# Reshaping a nanobody against a bacterial acylphosphatase

The nanobody covered a surface of bacterial acylphosphatase formed by two helices and the edge of a β-sheet. The helices offered a patch of leucines and alanines bordered by glutamates, while the edge strand offered backbone groups for hydrogen bonding.

Target sequence: MEQLHCWIRGRVQGVWFRASTRNEGAQLGLTGWARNLADGRVEVVAQGERERLEAFLAWLHQGPPGARVDGVESHWEPVGEELAEFGVRT

Starting binder: EVQLLESGGGEVQPGGSLRLSCAASGFTVGSSIMSWYRQAPGKQREWVSTITRSGFTNYAESVKGRFTISRDNAKNTLYLQMSSLRAEDTAVYYCARLDERRYGYHVTSTLVWGQGTLVTVKP

The two are predicted to dock like this:
């Protein structure tokens, strides 16, 4: 079990990015959360197996229809608090 | 210099099959996160499939069960086997590498693209 912490830049707010990220993460068997940041980025934390987290990272570069992702910053971290689901946060 | 060269596109009848190839140079396919994307005329580029470093594969819902991503590490080549092709699969198909740059404990990633190969599924 590993943790991937990401910040997504681009036209990524107001385009259902958080909800779509939750759905893709859950479909890959990951737990985590996604939230909008005041500076226009989306922040994502995901927990699970490394290979699933890598597939998830690749997906974040597309996002949902209507989004334009200009880049993703990420940090591989130790798992702190284990999360029970993939959620959307404010 | 990193290069990605797609080939194998062409015209095909509905229900037909094609295999796309992506010859890579300047990096190792087998140690990279690799993807296929496609862009139909007048539409935005869309994700098709990803193969991770370990070989785990993920597919867009629209192609599951019809397309298979794979690689040949000895030839440094990525493949997309397409079957049961439909008119909506007509697009330019792009090979892409997830390029990662490490800065301390952070990683910045962006996609690096090939020039594409055209697949046309006749009506």

All structures and binding effects described here were predicted by computer, not measured in a laboratory. Residues are numbered sequentially along each chain, not by an antibody scheme.

Of the binder's three variable loops, CDR2 lay across the helices, CDR3 paired with the edge strand, and CDR1 touched target E54. Each variant carried two swaps and was compared with the reference, meaning the best design up to that point.

## 1. F56M and L98M

Following F56M and L98M, the binder was predicted to bind far less tightly than the starting design. In CDR2, F56 had rested against target L28, E51, R52 and A55; methionine reached only E51 and R52. In CDR3, M98 kept target L57 but traded H61 for A58. Flexible methionines probably fitted these surfaces less well than a flat ring and a branched chain. Neither was kept.

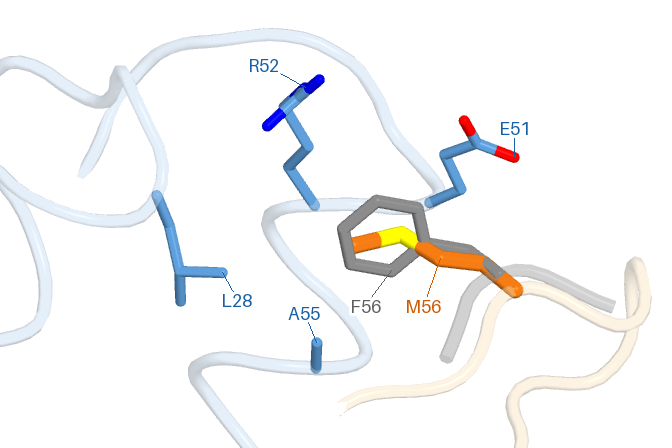
Binder swap F56M, with the old side chain in gray, the new one in orange, and target L28, E51, R52 and A55 in blue. These views use one predicted model apiece and draw its polar contacts as dashes; the text goes by what most predictions agree on, which may be fewer bonds.

## 2. N58H and S109N

In the computational screen, N58H with S109N left predicted binding about unchanged. In CDR2, H58 preserved the hydrogen bond to target E24 and added contact with A55. In CDR3, N109 gave up serine's side-chain bond to the backbone of target V72, but bonded to S74 and touched L57. These exchanges may have balanced, and the reference stood.

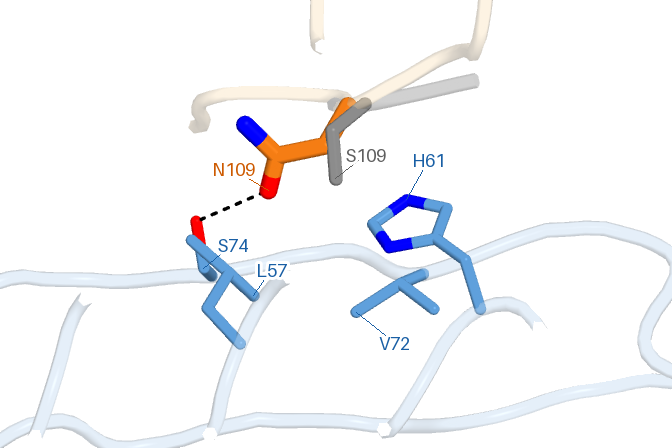
Binder swap S109N beside target L57, H61, V72 and S74.

## 3. T50I and Y105A

The variant carrying T50I and Y105A lost predicted affinity and was dropped. In CDR2, I50 touched target A55 as well as A58, but the binder's N58 lost its hydrogen bond to target E24. In CDR3, A105 still met target H75. The larger isoleucine may have disturbed its neighbors, although removal of the tyrosine ring could also have contributed.

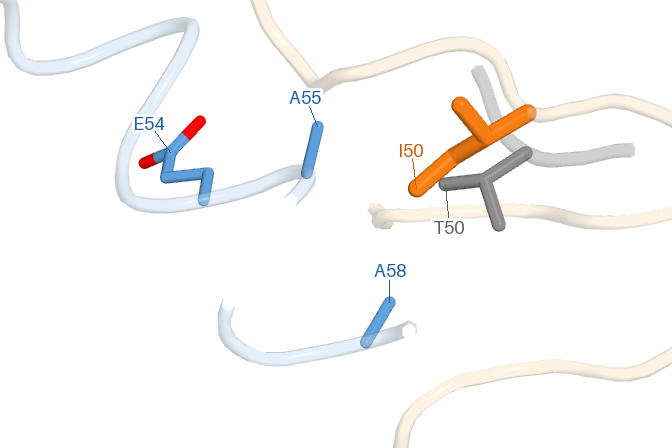
Binder swap T50I near target E54, A55 and A58.

## 4. F56H and T110L

With F56H and T110L, the binder was expected to hold the target far less tightly. It settled into a different pose: H56 left the helical patch for target A84, and L110 in CDR3 grazed target L28 and R52 instead of H61 and D70. A smaller, more polar ring plausibly failed to anchor CDR2. The reference was retained.

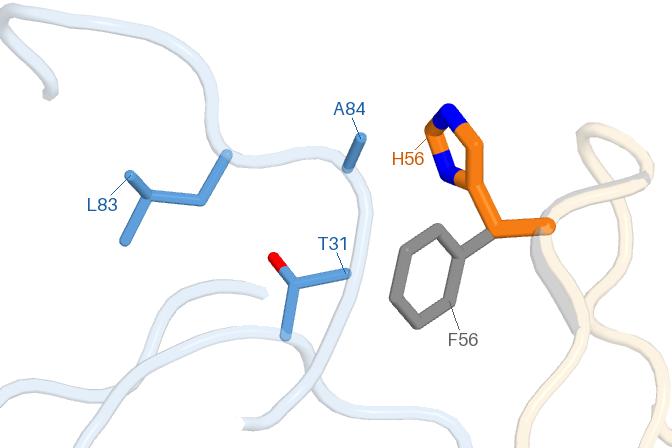
Binder swap F56H near target T31, L83 and A84, with the old binder laid onto the new pose.

## 5. Y103R and H106R

Together, Y103R and H106R were predicted to strengthen binding. Both lay in CDR3. Where H106 had only brushed target S74 and H75, R106 lay against E73 and H75 and formed a salt bridge with E73, a natural pairing of opposite charges. Binder position 103 made no lasting contact before or after, but its share of the gain could not be separated. Both swaps entered the reference.

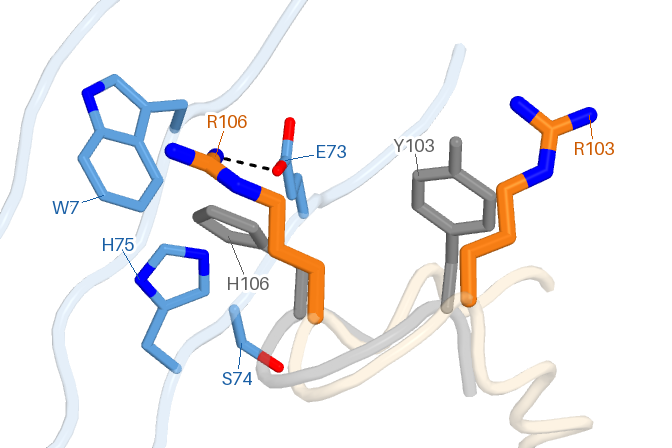
Binder swaps H106R and Y103R, with target W7, E73, S74 and H75.

## 6. N58H and T108V

The N58H and T108V variant gained predicted affinity and became the reference. H58 again added target A55 to its contacts with E24 and L28. In CDR3, V108 settled against target E73, which threonine had scarcely reached, and binder R106 now met target W7, though near the like-charged R41. Replacing threonine's hydroxyl with a methyl may have improved packing along the strand, but neither swap was tested alone.

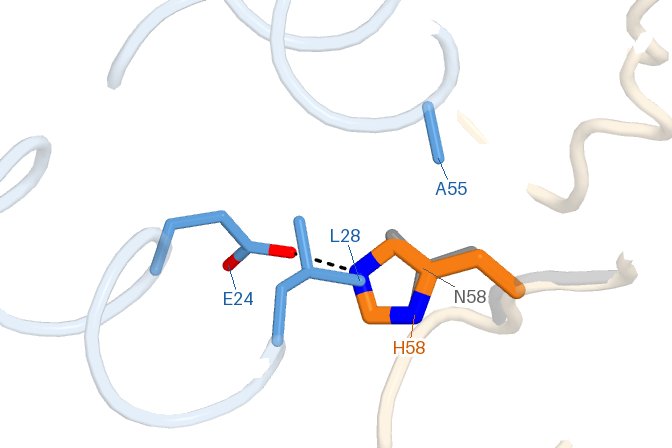
Binder swap N58H beside target E24, L28 and A55.

## 7. R53Y and V107K

After R53Y and V107K, the modelled binder bound far less tightly. In CDR2, Y53 still touched target E54 but could not replace arginine's salt bridge. K107 kept the backbone hydrogen bonding to target S74. The lost charge pair was the most visible explanation, although lysine also favors strand conformations less than valine does. Both swaps were discarded.

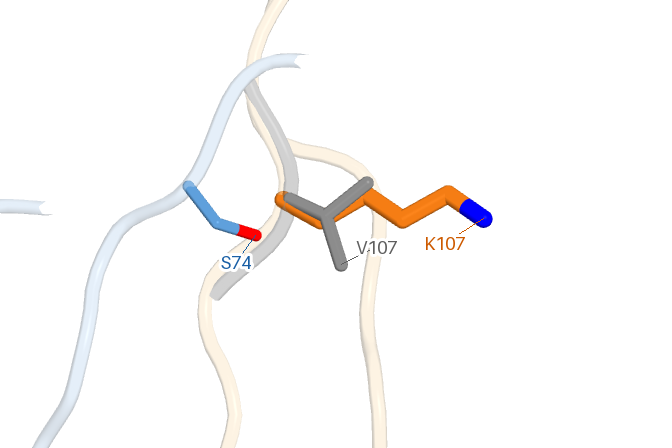
Binder swap V107K opposite target S74.

## 8. R106W and S109E

In the screen, R106W with S109E was predicted to weaken binding greatly, so the reference stood. W106 lay against target W7 and H75 but offered no salt bridge to E73. E109 reached target L57 and S74, yet lost the hydrogen bonds to H61 and serine's side-chain bond to V72. A long, charged glutamate probably suited this spot between helix and strand poorly.

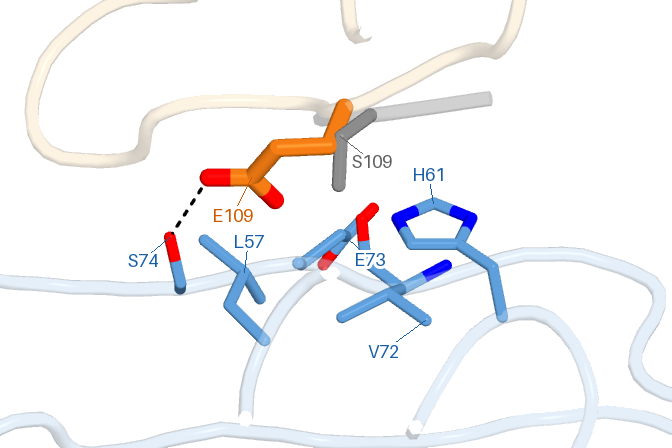
Binder swap S109E among target L57, H61, V72, E73 and S74.

## 9. T52H and S54H

The T52H and S54H variant suffered a large loss of predicted affinity and was set aside. In the reference CDR2, T52 sat against target E54 and A55, and S54 hydrogen-bonded to target E51. The variant could not be placed reliably, so its contacts were unknown. Two rings may have been too bulky where small side chains had approached the helix.

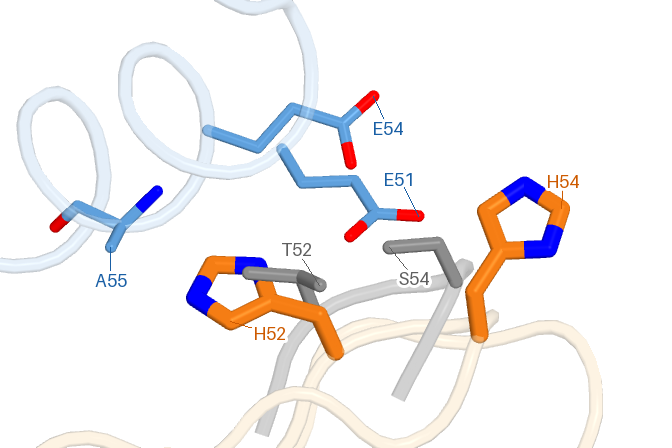
Binder swaps T52H and S54H, with target E51, E54 and A55.

## 10. R106H and V107Y

Following R106H and V107Y, the binder was predicted to bind about as tightly as the reference. H106 replaced the salt bridge to target E73 with a hydrogen bond, touched H75 and avoided the like-charge approach to R41, perhaps an even trade. Y107 held target S74 through its backbone, as valine had. Neither swap was adopted.

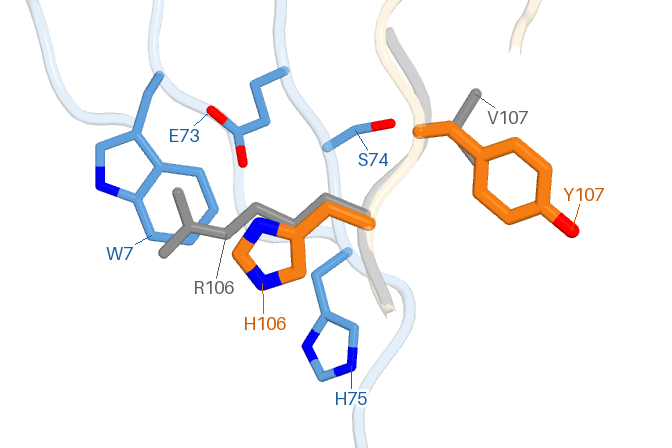
Binder swaps R106H and V107Y, with target W7, E73, S74 and H75.

## 11. V29F and H58N

The combination of V29F and H58N was computed to leave binding essentially unchanged. Position 29 in CDR1 had no stable target contact with either side chain. N58 gave up target A55 but retained E24 and L28, suggesting that histidine's extra contact mattered little. The reference stayed as it was.

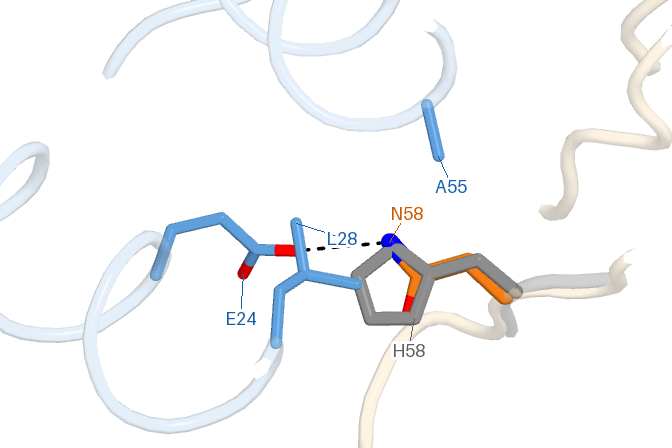
Binder swap H58N beside target E24, L28 and A55.

## 12. T52R and H58W

The variant with T52R and H58W fell far below the reference in predicted affinity and was dropped. T52 had touched target E54 and A55, and H58 had bonded to target E24. No dependable pose emerged to show what replaced these contacts. Arginine might have complemented the nearby glutamates, but both new side chains were large and possibly crowded CDR2 off the helices.

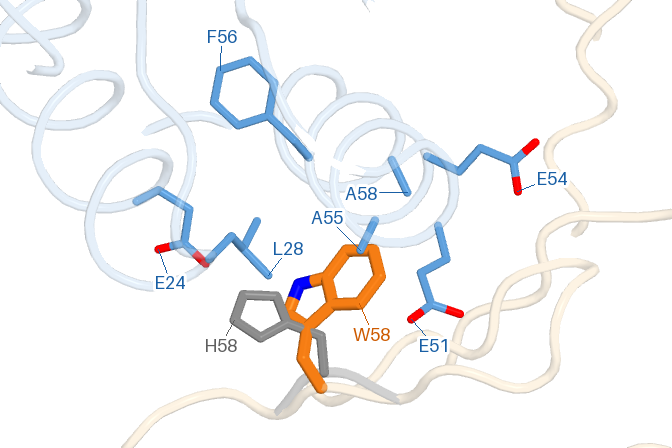
Binder swap H58W near target E24, L28 and A55, with the variant laid onto the earlier design's pose.

## 13. T52V and Y105D

With T52V and Y105D, the binder was expected to bind more tightly. V52, similar to threonine in size but nonpolar, kept target E54 and A55 and added E51. Its neighbor R53 gained a backbone hydrogen bond to target E54. In CDR3, D105 largely withdrew from target H75, while R106 added packing against target E73. Valine may have suited the glutamates' hydrocarbon stems, but the gain belonged to the pair, and both entered the reference.

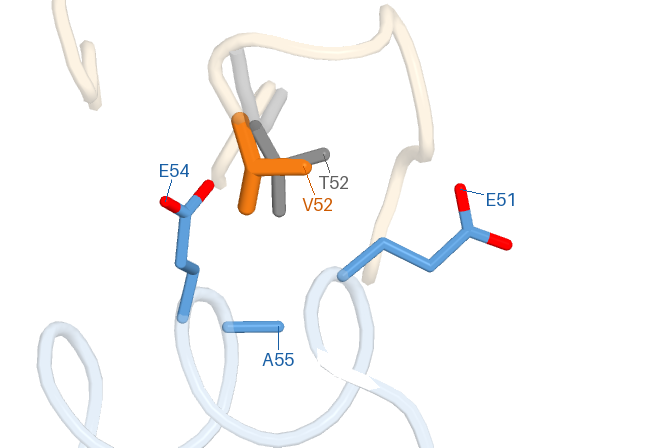
Binder swap T52V against target E51, E54 and A55.

## 14. T50W and S54K

In the screen, T50W with S54K weakened predicted binding sharply. W50 added contact with target W59, but binder F56 lost target L28 and binder H58 lost target A55, as though the indole had propped CDR2 away. K54 forfeited serine's hydrogen bond and hardly reached target E51, despite their opposite charges. Neither swap was kept.

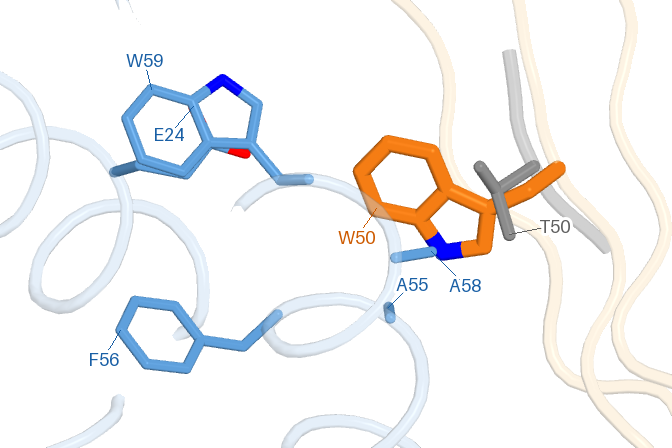
Binder swap T50W near target A55, A58 and W59.

## 15. I33V and T50R

The I33V and T50R variant lost much of its predicted affinity, leaving the reference in place. In CDR1, the shorter V33 only grazed target E54, where isoleucine had rested. R50 touched target A55 and A58, but binder framework residues Q44 and W47 lost target A67 and W59, respectively. A long, charged side chain facing two alanines probably fitted poorly, and trimming CDR1 may have added to the cost.

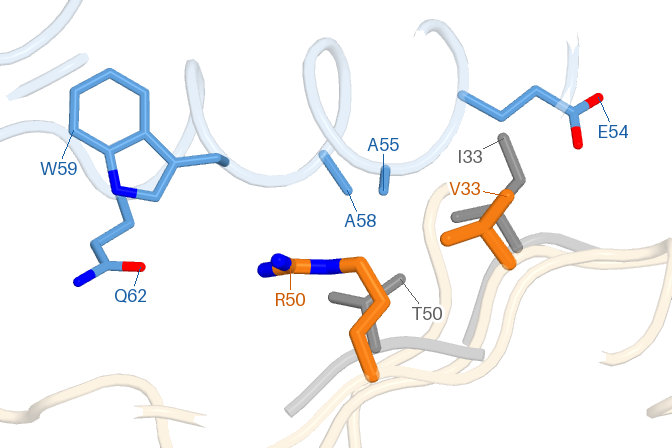
Binder swaps T50R and I33V, with target E54, A55, A58, W59 and Q62.

## 16. R106H and T110D

After R106H and T110D, the modelled binder bound about as tightly as the reference, which was retained. H106 again substituted a hydrogen bond for the salt bridge to target E73. Like threonine, D110 only skimmed target H61, D70 and G71, which may explain why its added charge was tolerated.

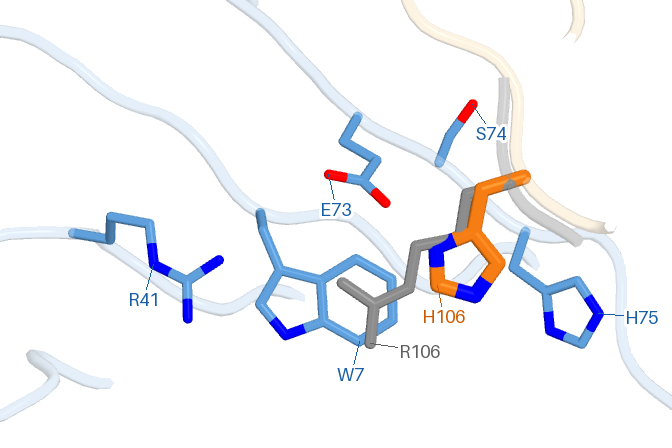
Binder swap R106H among target W7, R41, E73, S74 and H75.

## 17. R106H and V107Y

Repeated on the reference that now held V52 and D105, R106H and V107Y were predicted to leave binding about unchanged. H106 hydrogen-bonded to target E73, and Y107 maintained the backbone pairing with target S74. Binder R103 took up a salt bridge with target E73, possibly compensating for the removed arginine. The swaps were not carried forward.

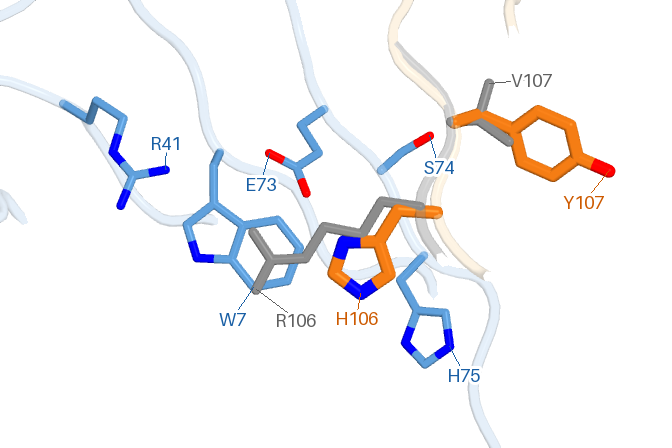
Binder swaps R106H and V107Y, with target W7, R41, E73, S74 and H75.

## 18. T50Y and V107Y

The T50Y and V107Y variant lost predicted affinity and was discarded. Y50 left target A58 to touch A55 and hydrogen-bond to E24, while binder H58 and Q44 lost target A55 and A67, respectively. Y107 kept its backbone bond to target S74. Because V107Y had been tolerated in other pairings, bulk at binder position 50 was the likelier cause.

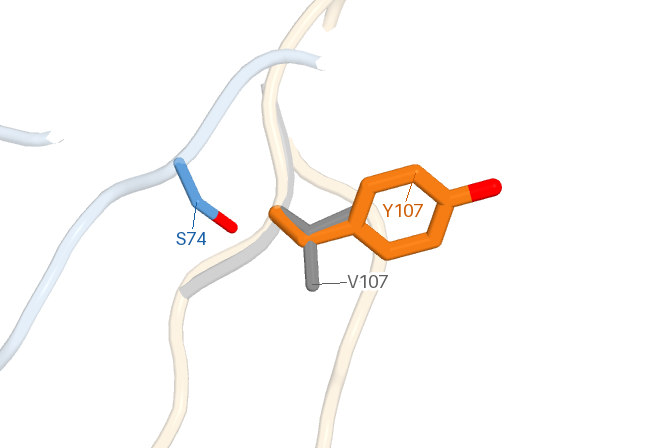
Binder swap V107Y opposite target S74.

## 19. S32N and H58N

Following S32N and H58N, the binder was expected to bind about as tightly as the reference. Position 32 in CDR1 made no persistent target contact in either form. N58 once more held target E24 and L28 without A55, and binder D105 moved against target H75. Asparagine again appeared an adequate substitute, and the reference stood.

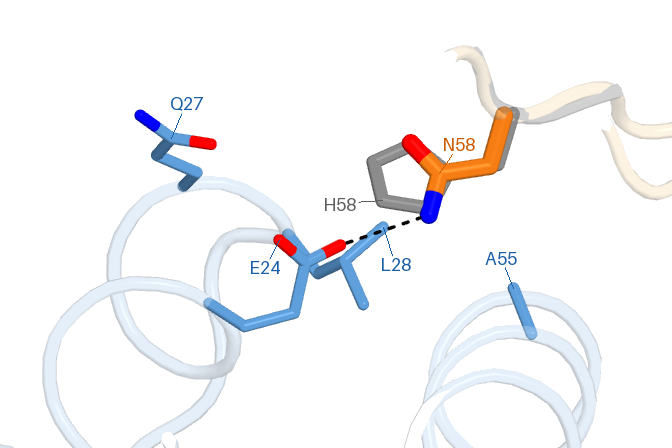
Binder swap H58N near target E24, Q27, L28 and A55.

## The resulting design and the target's preferences

The best design was variant 13, which carried T52V, N58H, Y103R, Y105D, H106R and T108V. It was predicted to bind far better than the starting design, and its interface was modelled with confidence.

Final binder: EVQLLESGGGEVQPGGSLRLSCAASGFTVGSSIMSWYRQAPGKQREWVSTIVRSGFTHYAESVKGRFTISRDNAKNTLYLQMSSLRAEDTAVYYCARLDERRRGDRVVSTLVWGQGTLVTVKP

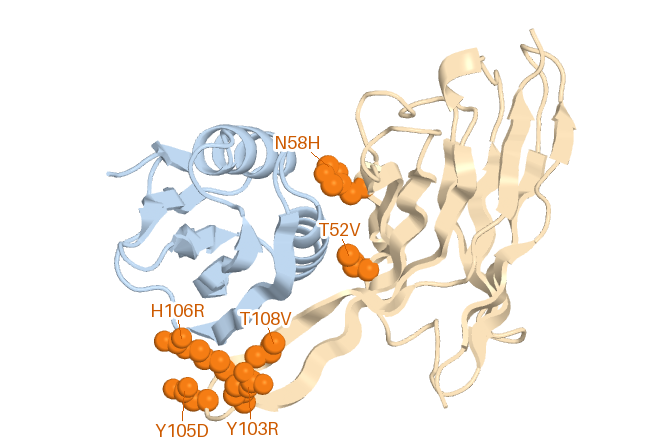
The whole final complex, with the target in pale blue, the binder in pale orange, and side chains that differ from the start as orange spheres.

On the target's helices, the predictions favored a compact CDR2: small T50 facing target A58, nonpolar V52 against target E51, E54 and A55, and aromatic F56 over target L28 and A55. Each bordering glutamate had a polar partner, with binder R53 meeting target E54, binder S54 meeting target E51, and binder H58 or N58 meeting target E24. Binder I33, W47, L98 and L111 supplied further nonpolar packing.

Along the edge strand, the predictions favored backbone pairing from binder positions 107 and 109 to target S74 and V72. The better-fitting CDR3 loops had valine or tyrosine at 107, valine at 108, a small neutral hydrogen-bonding residue at 109, and arginine or histidine at 106 to engage target E73.

The predictions disfavored variants that enlarged binder positions 50, 52 or 54, replaced F56, or removed the charge pair at R53, as well as the combination of W106 and E109. Because swaps always came in pairs, these individual preferences remained inferences. Overall, the models favored a close fit that preserved existing polar contacts over larger side chains that reached new ones.